User: The target is an HTH araC/xylS-type domain-containing protein from Blautia: MQKLFKKYEGISITEYILDIKIEAACNMLRYSDRQIQEIAEYLHYGSISHFSTAFRKKMHQSPKEYRDQNRKTVF
The starting antibody Fv, with heavy (HC) and light (LC) chains each numbered sequentially, is: VH: EVQLVESGGGLVQPGGSLRLSCAASGFTFSSFEMHWVRQAPGKGLEWVAYIYPSSSNTYYADSVKGRFTISADTSKNTAYLQMNSLRAEDTAVYYCAREGDINNDVVAVFEYWGQGTLVTVSS VL: DIQMTQSPSSLSASVGDRVTITCRASQSISDYLAWYQQKPGKAPKLLIYSSSTLLSGVPSRFSGSRSGTDFTLTISSLQPEDFATYYCQQYDSDNTYTFGQGTKVEIK

A model of the two together, with the target as the first chain:
């Protein structure tokens, strides 16, 4: 908690939580085969569209577009 | 083909109850928000409620909270609006609508609409 | 609560006219605004989402734009089939959705 607050010093708790959720979403999009709906539910979004709206606000693209451009091969 | 068919509208007295149905077909029902939007005669559009069937998350406009309940039966691909304690100002055409699946994104806009069902609340 | 103030409430125009309809949001909604067309006795039809993106099959005479919290629907050359009521709708707010009050376009 302290370490993460230092990284985001000067932002609200709400903005901090959003950043953590979006970072987790990006990791799951790059490194897993989880469906977008499953990611949204795991991160406690109310629906796919609510997740997609929050994701697009931070990443400027949809979760599907991000995955298509950033998918990693896992060994 | 996406289709939405509302039913259950009619005439009801103030204080009465009515249940609307929205039968859906042509898409994976549990994956999209299902909405009710109403339009009083000669007036504009008013969003009423939505449900996300996969999680049963529900949300309501302030004007209907505590009186209306939205639900869904995924085995029947049907959304419902239970309307209790009806008032004259609830008189409207009630549309069901599905959110959008457009350009590789699920977007909270109303891409598909039914033709509506009329609810009249009058003595 | 995000309020959408739509103007004008009605207008009359001739075939071929350029028509402009505006919506103002009470707070920032980014680009999360949609436009609908509704003809008498019919359900609304989605025209534009994300403030300026036309749905497939919508004629190119329709366009949308944003300047801050002001959003504009433009019909570059009004056609007889464009006689309808137009609504804006925000979808930025979590768990709620707000429509403008509508603009009726009448042909002279």
């Amino acid at each position: 908690m302290q370490k993460l607050f230092k990284k985001y010093e000067g932002i609200s708790i709400t903005e901090y939580i959003l950043d953590i959720k979006i970072e987790a979403a990006c990791n799951m999009l790059r490194y897993s085969d989880r469906q977008i709906q499953e990611i949204a539910e795991y991160l406690h979004y109310g629906s796919i569209s609510h997740f997609s709206t929050a994701f697009r606000k931070k990443m400027h693209q949809s979760p599907k577009e991000y995955r298509d451009q950033n998918r990693k091969t896992v060994f | 083909e996406v289709q939405l068919v509302e039913s259950g509208g009619g005439l009801v007295q103030p204080g009465g109850s009515l249940r609307l149905s929205c039968a859906a077909s042509g898409f994976t029902f549990s994956s999209f928000e299902m909405h009710w939007v109403r339009q009083a005669p000669g007036k504009g559009l008013e969003w009423v409620a939505y449900i996300y069937p996969s999680s049963s998350n529900t949300y309501y406009a302030d004007s209907v909270k505590g009186r209306f309940t939205i639900s869904a039966d995924t085995s029947k691909n049907t959304a419902y609006l239970q309307m209790n304690s009806l008032r004259a100002e609830d008189t409207a055409v009630y549309y069901c609508a599905r959110e959008g699946d457009i350009n590789n994104d699920v977007v909270a806009v109303f891409e598909y609409w039914g033709q509506g069902t009329l609810v009249t609340v009058s003595s | 609560d995000i309020q959408m103030t739509q103007s004008p409430s009605s207008l009359s125009a001739s075939v071929g006219d350029r028509v402009t309809i505006t919506c103002r949001a009470s707070q920032s909604i980014s680009d999360y605004l949609a436009w609908y067309q509704q003809k008498p006795g019919k359900a609304p039809k989605l025209l534009i989402y994300s403030s300026s993106t036309l749905l497939s099959g919508v004629p190119s005479r329709f366009s949308g734009s944003r300047s801050g919290t002001d959003f504009t629907l433009t019909i570059s050359s009004l056609q007889p089939e464009d006689f309808a009521t137009y609504y804006c709708q925000q979808y930025d707010s979590d768990n709620t959705y707000t429509f403008g009050q509508g603009t009726k376009v009448e042909i002279k």

Advisor: Every structure and outcome here is computed, and none is measured.

User: The first round puts aspartate in place of both HC Glu33 and HC Tyr52. What happens?

Advisor: HC Glu33 hydrogen-bonds to target Ser47, Ser49 and His50, while HC Tyr52 bonds to target Gln37 and rests against Ser47. Predicted affinity is far lower, and no reliable pose emerges. Aspartate may be too short, though either change could be responsible.

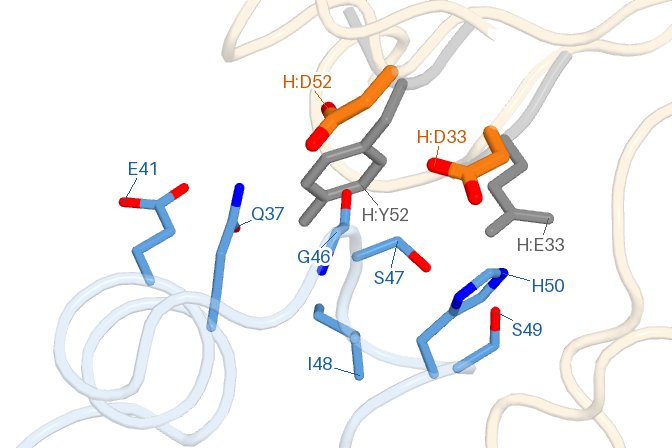
Aspartates in place of HC Glu33 and Tyr52 near target Gln37, Ser47 and His50, with old side chains gray, new ones orange and target residues blue. Here and below, any dashes link polar atoms that lie close in one sampled model; the discussion ignores those that don't recur across predictions.

User: What about tyrosine in place of HC Ile102, with aspartate in place of LC Asn95?

Advisor: The isoleucine has no lasting contact, and the asparagine grazes target His50. The pair is expected to help, and this design becomes the parent, the base for further changes. In a shifted pose, the tyrosine lies against target Ile36, Gln37 and Ile48, and the aspartate hydrogen-bonds to His50. HC Glu33 trades target His50 for the backbone of Ile48 and Ser49. Covering the nonpolar isoleucines plausibly contributes, but neither change is isolated.

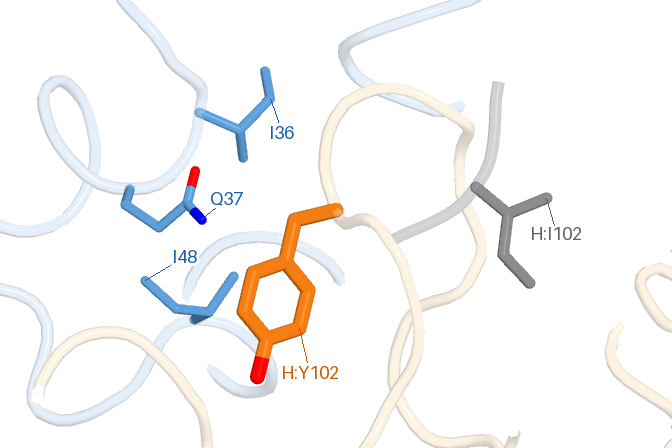
Tyrosine in place of HC Ile102, beside target Ile36, Gln37 and Ile48.

User: And methionine in place of HC Tyr102?

Advisor: The ring covers target Ile36, Gln37 and Ile48. Methionine is inferior by the score. It keeps the isoleucines and reaches target Phe51 but loses Gln37, and hydrogen bonds elsewhere to Ser49, His50 and Thr53 disappear. Hydrophobicity alone seems insufficient.

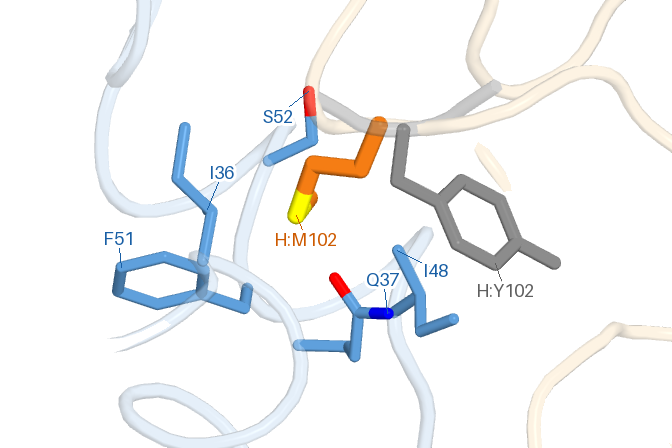
Methionine in place of HC Tyr102, near target Ile36, Ile48 and Phe51.

User: Leucine in place of HC Tyr102, plus asparagine in place of LC Asp95?

Advisor: The tyrosine sits on that same patch, and the aspartate bonds to target His50. Predicted affinity is lower. Leucine finds no stable contact, asparagine only brushes His50, and the pose shifts, costing HC Glu33 its bonds to the target backbone. This suggests that the parent's pose depends on one or both replaced residues.

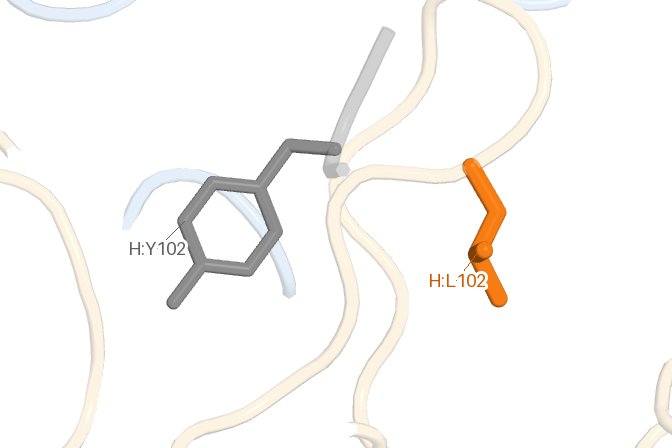
Leucine in place of HC Tyr102.

User: How does asparagine in place of HC Asp105 fare?

Advisor: The aspartate hydrogen-bonds to target Ser62 and touches Lys64, near the like-charged Glu65. The change is expected to hurt greatly, leaving no dependable pose. Attraction to Lys64 may outweigh repulsion from Glu65.

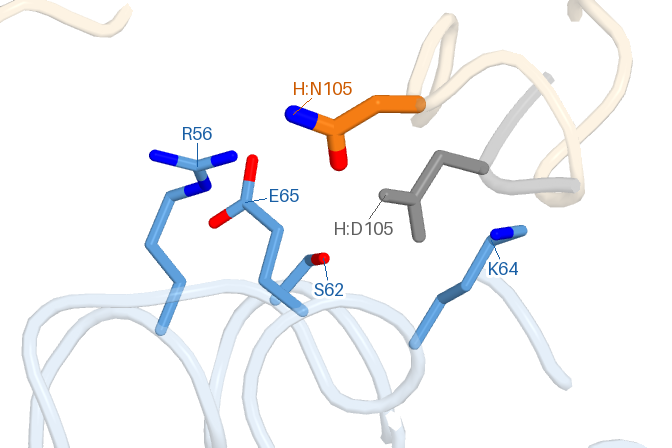
Asparagine in place of HC Asp105, near target Ser62, Lys64 and Glu65.

User: Glycine in place of HC Tyr102, and proline in place of HC Asn103?

Advisor: The tyrosine covers the target's isoleucine patch, and the asparagine bonds to target Gln35, Gln37 and the Ile36 backbone. The result is far inferior by the score, and its pose is uncertain. Lost side-chain contacts and a distorted loop are both plausible causes.

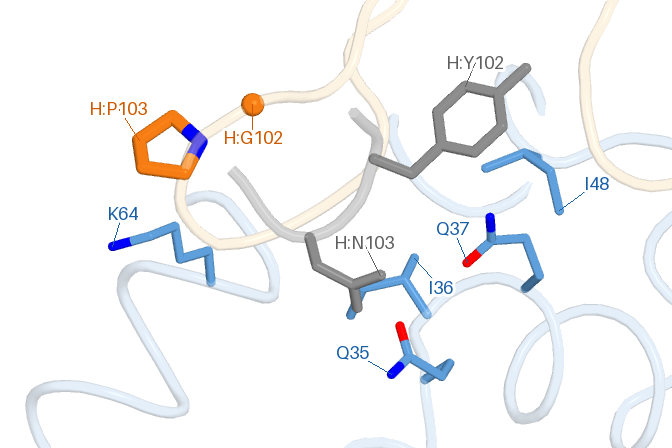
Glycine and proline in place of HC Tyr102 and Asn103, near target Gln35, Ile36 and Gln37.

User: What of glycine in place of LC Tyr32, with asparagine in place of LC Asp92?

Advisor: The tyrosine leans on target Arg56, and the aspartate forms a salt bridge with Lys57. Predicted affinity is much lower, with no trustworthy pose. This basic patch probably needs the ring, the charge or both.

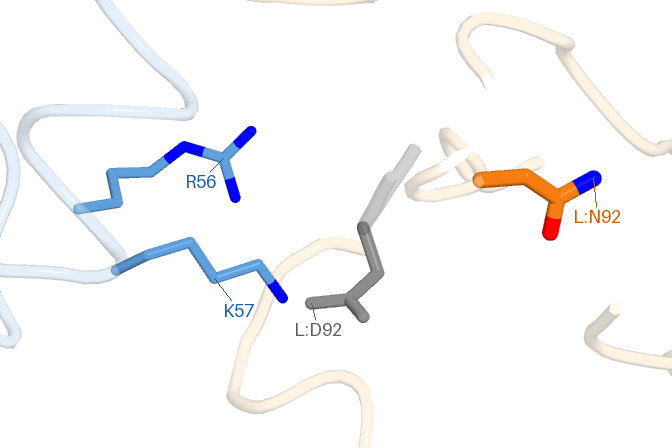
Asparagine in place of LC Asp92, beside target Arg56 and Lys57.

User: Alanine in place of HC Ser54?

Advisor: The serine hydrogen-bonds to target Glu41. Predicted affinity is about the same, so the parent stays. Alanine hardly reaches Glu41, suggesting that the bond contributes little.

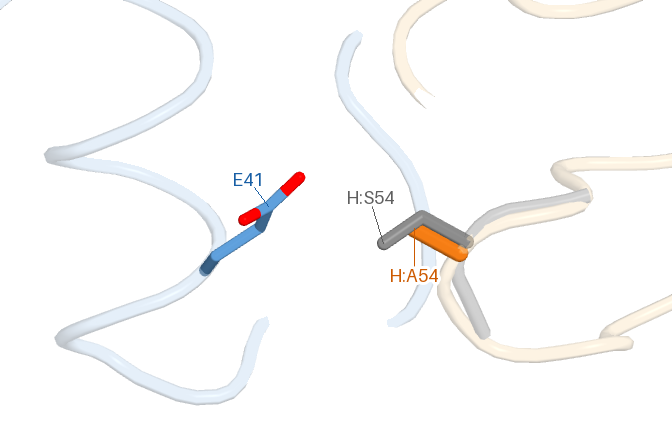
Alanine in place of HC Ser54, beside target Glu41.

User: Leucine in place of HC Glu33, together with asparagine in place of HC Tyr102?

Advisor: The glutamate bonds to target Ser47, Ser49 and the backbone of Ile48 and Ser49, while the tyrosine covers the isoleucine patch. This is expected to hurt badly, and no clear pose results. Leucine's side chain cannot hydrogen-bond and asparagine offers little nonpolar surface, so either may be the cause.

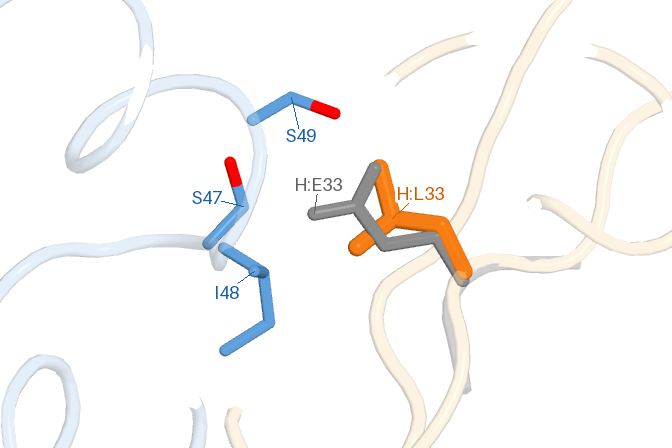
Leucine in place of HC Glu33, near target Ser47, Ile48 and Ser49.

User: How about lysine in place of HC Ser54, and tyrosine in place of LC Asp94?

Advisor: The serine bonds to target Glu41, and the aspartate bonds to Thr53 and touches His50. The pair is superior by the score and joins the parent. Lysine forms a salt bridge with Glu41, and tyrosine lies against target Ser49, His50 and Thr53, although HC Tyr50 and HC Tyr59 lose contact with that histidine. Charge pairing, broader packing or both could explain the gain.

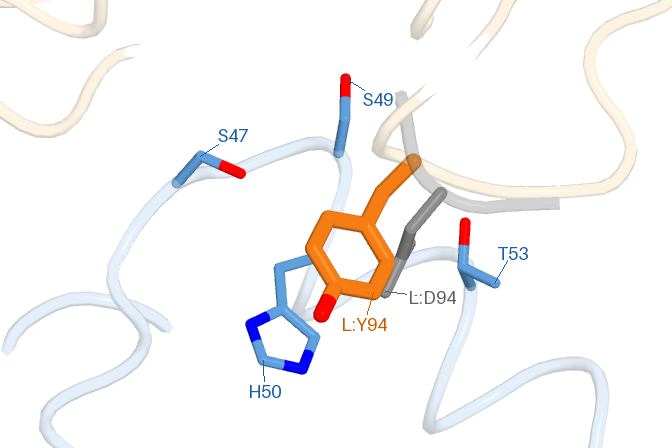
Tyrosine in place of LC Asp94, near target Ser49, His50 and Thr53.

User: Glutamine in place of HC Ala108?

Advisor: The alanine just skims target Ser49. Predicted affinity is higher, and the change is carried forward. Glutamine rests against Ser49 and hydrogen-bonds to target Thr53 and Arg56, while the LC Asp92 backbone gains a bond to that arginine. The longer side chain apparently reaches polar partners that alanine cannot.

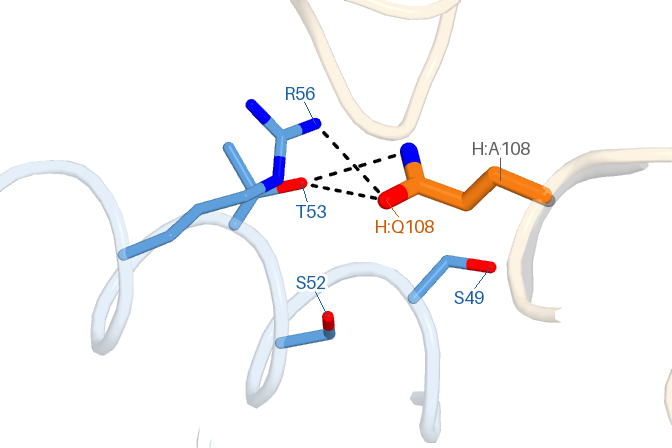
Glutamine in place of HC Ala108, near target Ser49, Thr53 and Arg56.

User: What does leucine in place of HC Asp105 do?

Advisor: The aspartate still bonds to target Ser62 beside Lys64. Leucine is expected to hurt. It contacts target Ile36 and Lys64 but gives up the Ser62 bond. As with asparagine, lost charge may matter, though the contacts do not explain why asparagine's setback is larger.

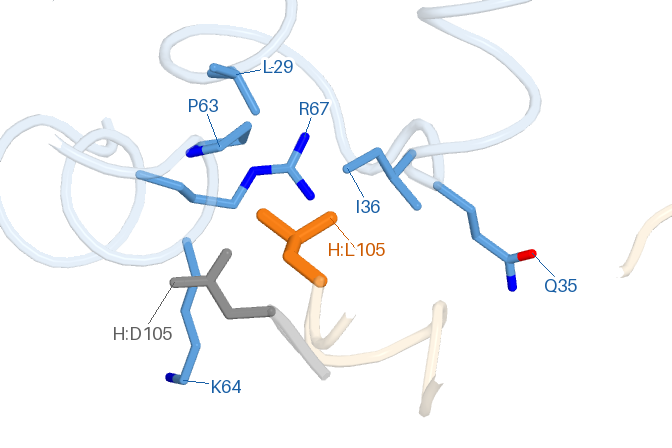
Leucine in place of HC Asp105, near target Ile36, Pro63 and Lys64.

User: And aspartate in place of HC Asn57?

Advisor: The asparagine hydrogen-bonds to the backbone of target Gly46. The score is essentially level, and the parent stands. Aspartate loses the bond but still touches Gly46, which HC Ser55 now rests against too. That bond seems dispensable.

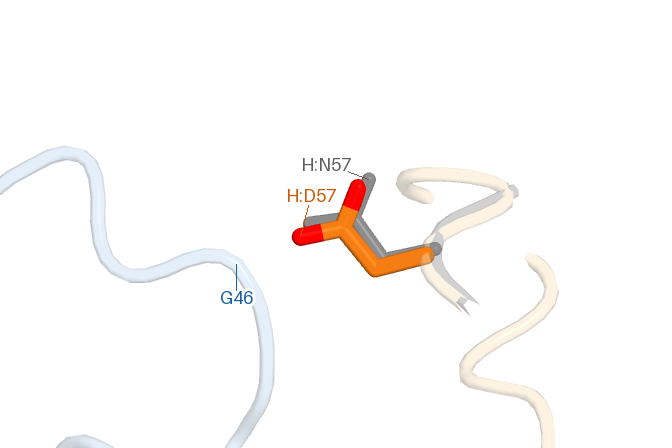
Aspartate in place of HC Asn57, beside target Gly46.

User: Threonine in place of HC Asn103, with asparagine in place of LC Tyr91?

Advisor: HC Asn103 touches target Gln35 and bonds to Gln37 and the Ile36 backbone. The LC Tyr91 backbone bonds to target Arg56. Predicted affinity is far lower in this round. The Arg56 bond survives, but threonine merely grazes target Lys64. The lost HC bonds are the likelier cause, though the LC change may contribute.

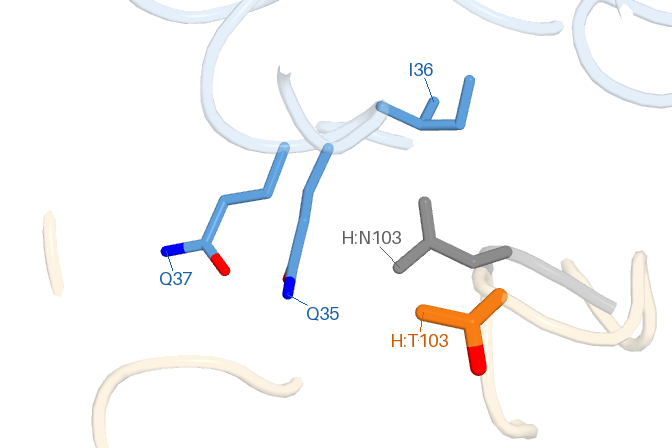
Threonine in place of HC Asn103, near target Gln35, Ile36 and Gln37.

User: Methionine in place of HC Glu33, and threonine in place of LC Asp92?

Advisor: The glutamate bonds to target Ser49 and the backbone there and at Ile48, while the aspartate pairs with Lys57. The variant is far inferior by the score. Methionine touches target Ser47 and Ile48 without hydrogen bonds, and threonine retains only a backbone bond to Arg56. Probably one or both carboxylates are important.

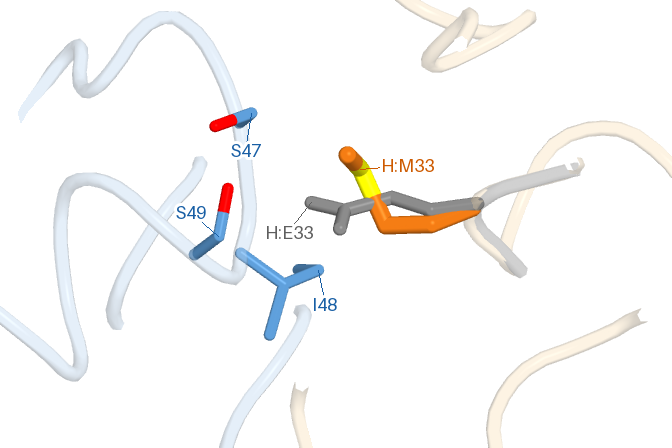
Methionine in place of HC Glu33, near target Ser47, Ile48 and Ser49.

User: Aspartate in place of HC Tyr102, plus glycine in place of HC Asn103?

Advisor: Together the old residues cover target Gln35, Ile36, Gln37 and Ile48. Predicted affinity is lower. Aspartate contacts only Gln35, and glycine scarcely meets target Lys64. A charged group likely suits the isoleucines poorly, and glycine has no amide side chain to offer, but the effects cannot be separated.

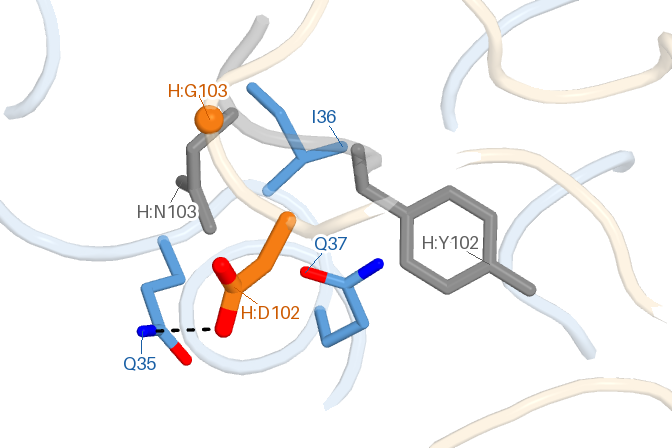
Aspartate and glycine in place of HC Tyr102 and Asn103, near target Gln35, Ile36 and Gln37.

User: Which design is best overall, and what does this target want?

Advisor: The best carries HC Lys54, Tyr102 and Gln108 with LC Tyr94 and Asp95, and its predicted affinity is far higher than the start's: VH: EVQLVESGGGLVQPGGSLRLSCAASGFTFSSFEMHWVRQAPGKGLEWVAYIYPKSSNTYYADSVKGRFTISADTSKNTAYLQMNSLRAEDTAVYYCAREGDYNNDVVQVFEYWGQGTLVTVSS VL: DIQMTQSPSSLSASVGDRVTITCRASQSISDYLAWYQQKPGKAPKLLIYSSSTLLSGVPSRFSGSRSGTDFTLTISSLQPEDFATYYCQQYDSYDTYTFGQGTKVEIK

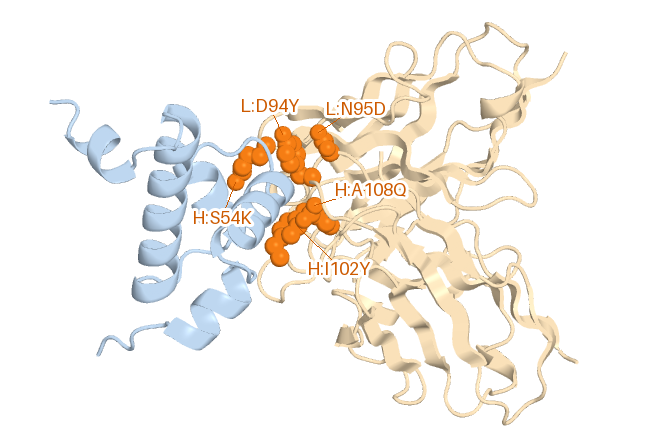
The final complex, with the target pale blue, the binder pale orange and side chains that differ from the start as orange spheres.

The predictions favor tyrosine at HC 102 over target Ile36 and Ile48, with asparagine at HC 103 bonding alongside, and glutamine at HC 108 reaching target Thr53 and Arg56. They favor keeping acidic side chains: HC Glu33 at target Ile48 and Ser49, HC Asp105 by target Ser62 and Lys64, and LC Asp92 against target Lys57. HC Lys54 opposite target Glu41, LC Asp95, and rings at LC 32 and 94 also look useful, though like HC 33, HC 103 and LC 92, their support comes only from paired changes.

Alanine at HC 54 and aspartate at HC 57 appear tolerated, without gain. The predictions argue against neutralizing the favored acids, trading the HC 102 ring for aliphatic or small residues, and putting glycine or proline at HC 102 and 103.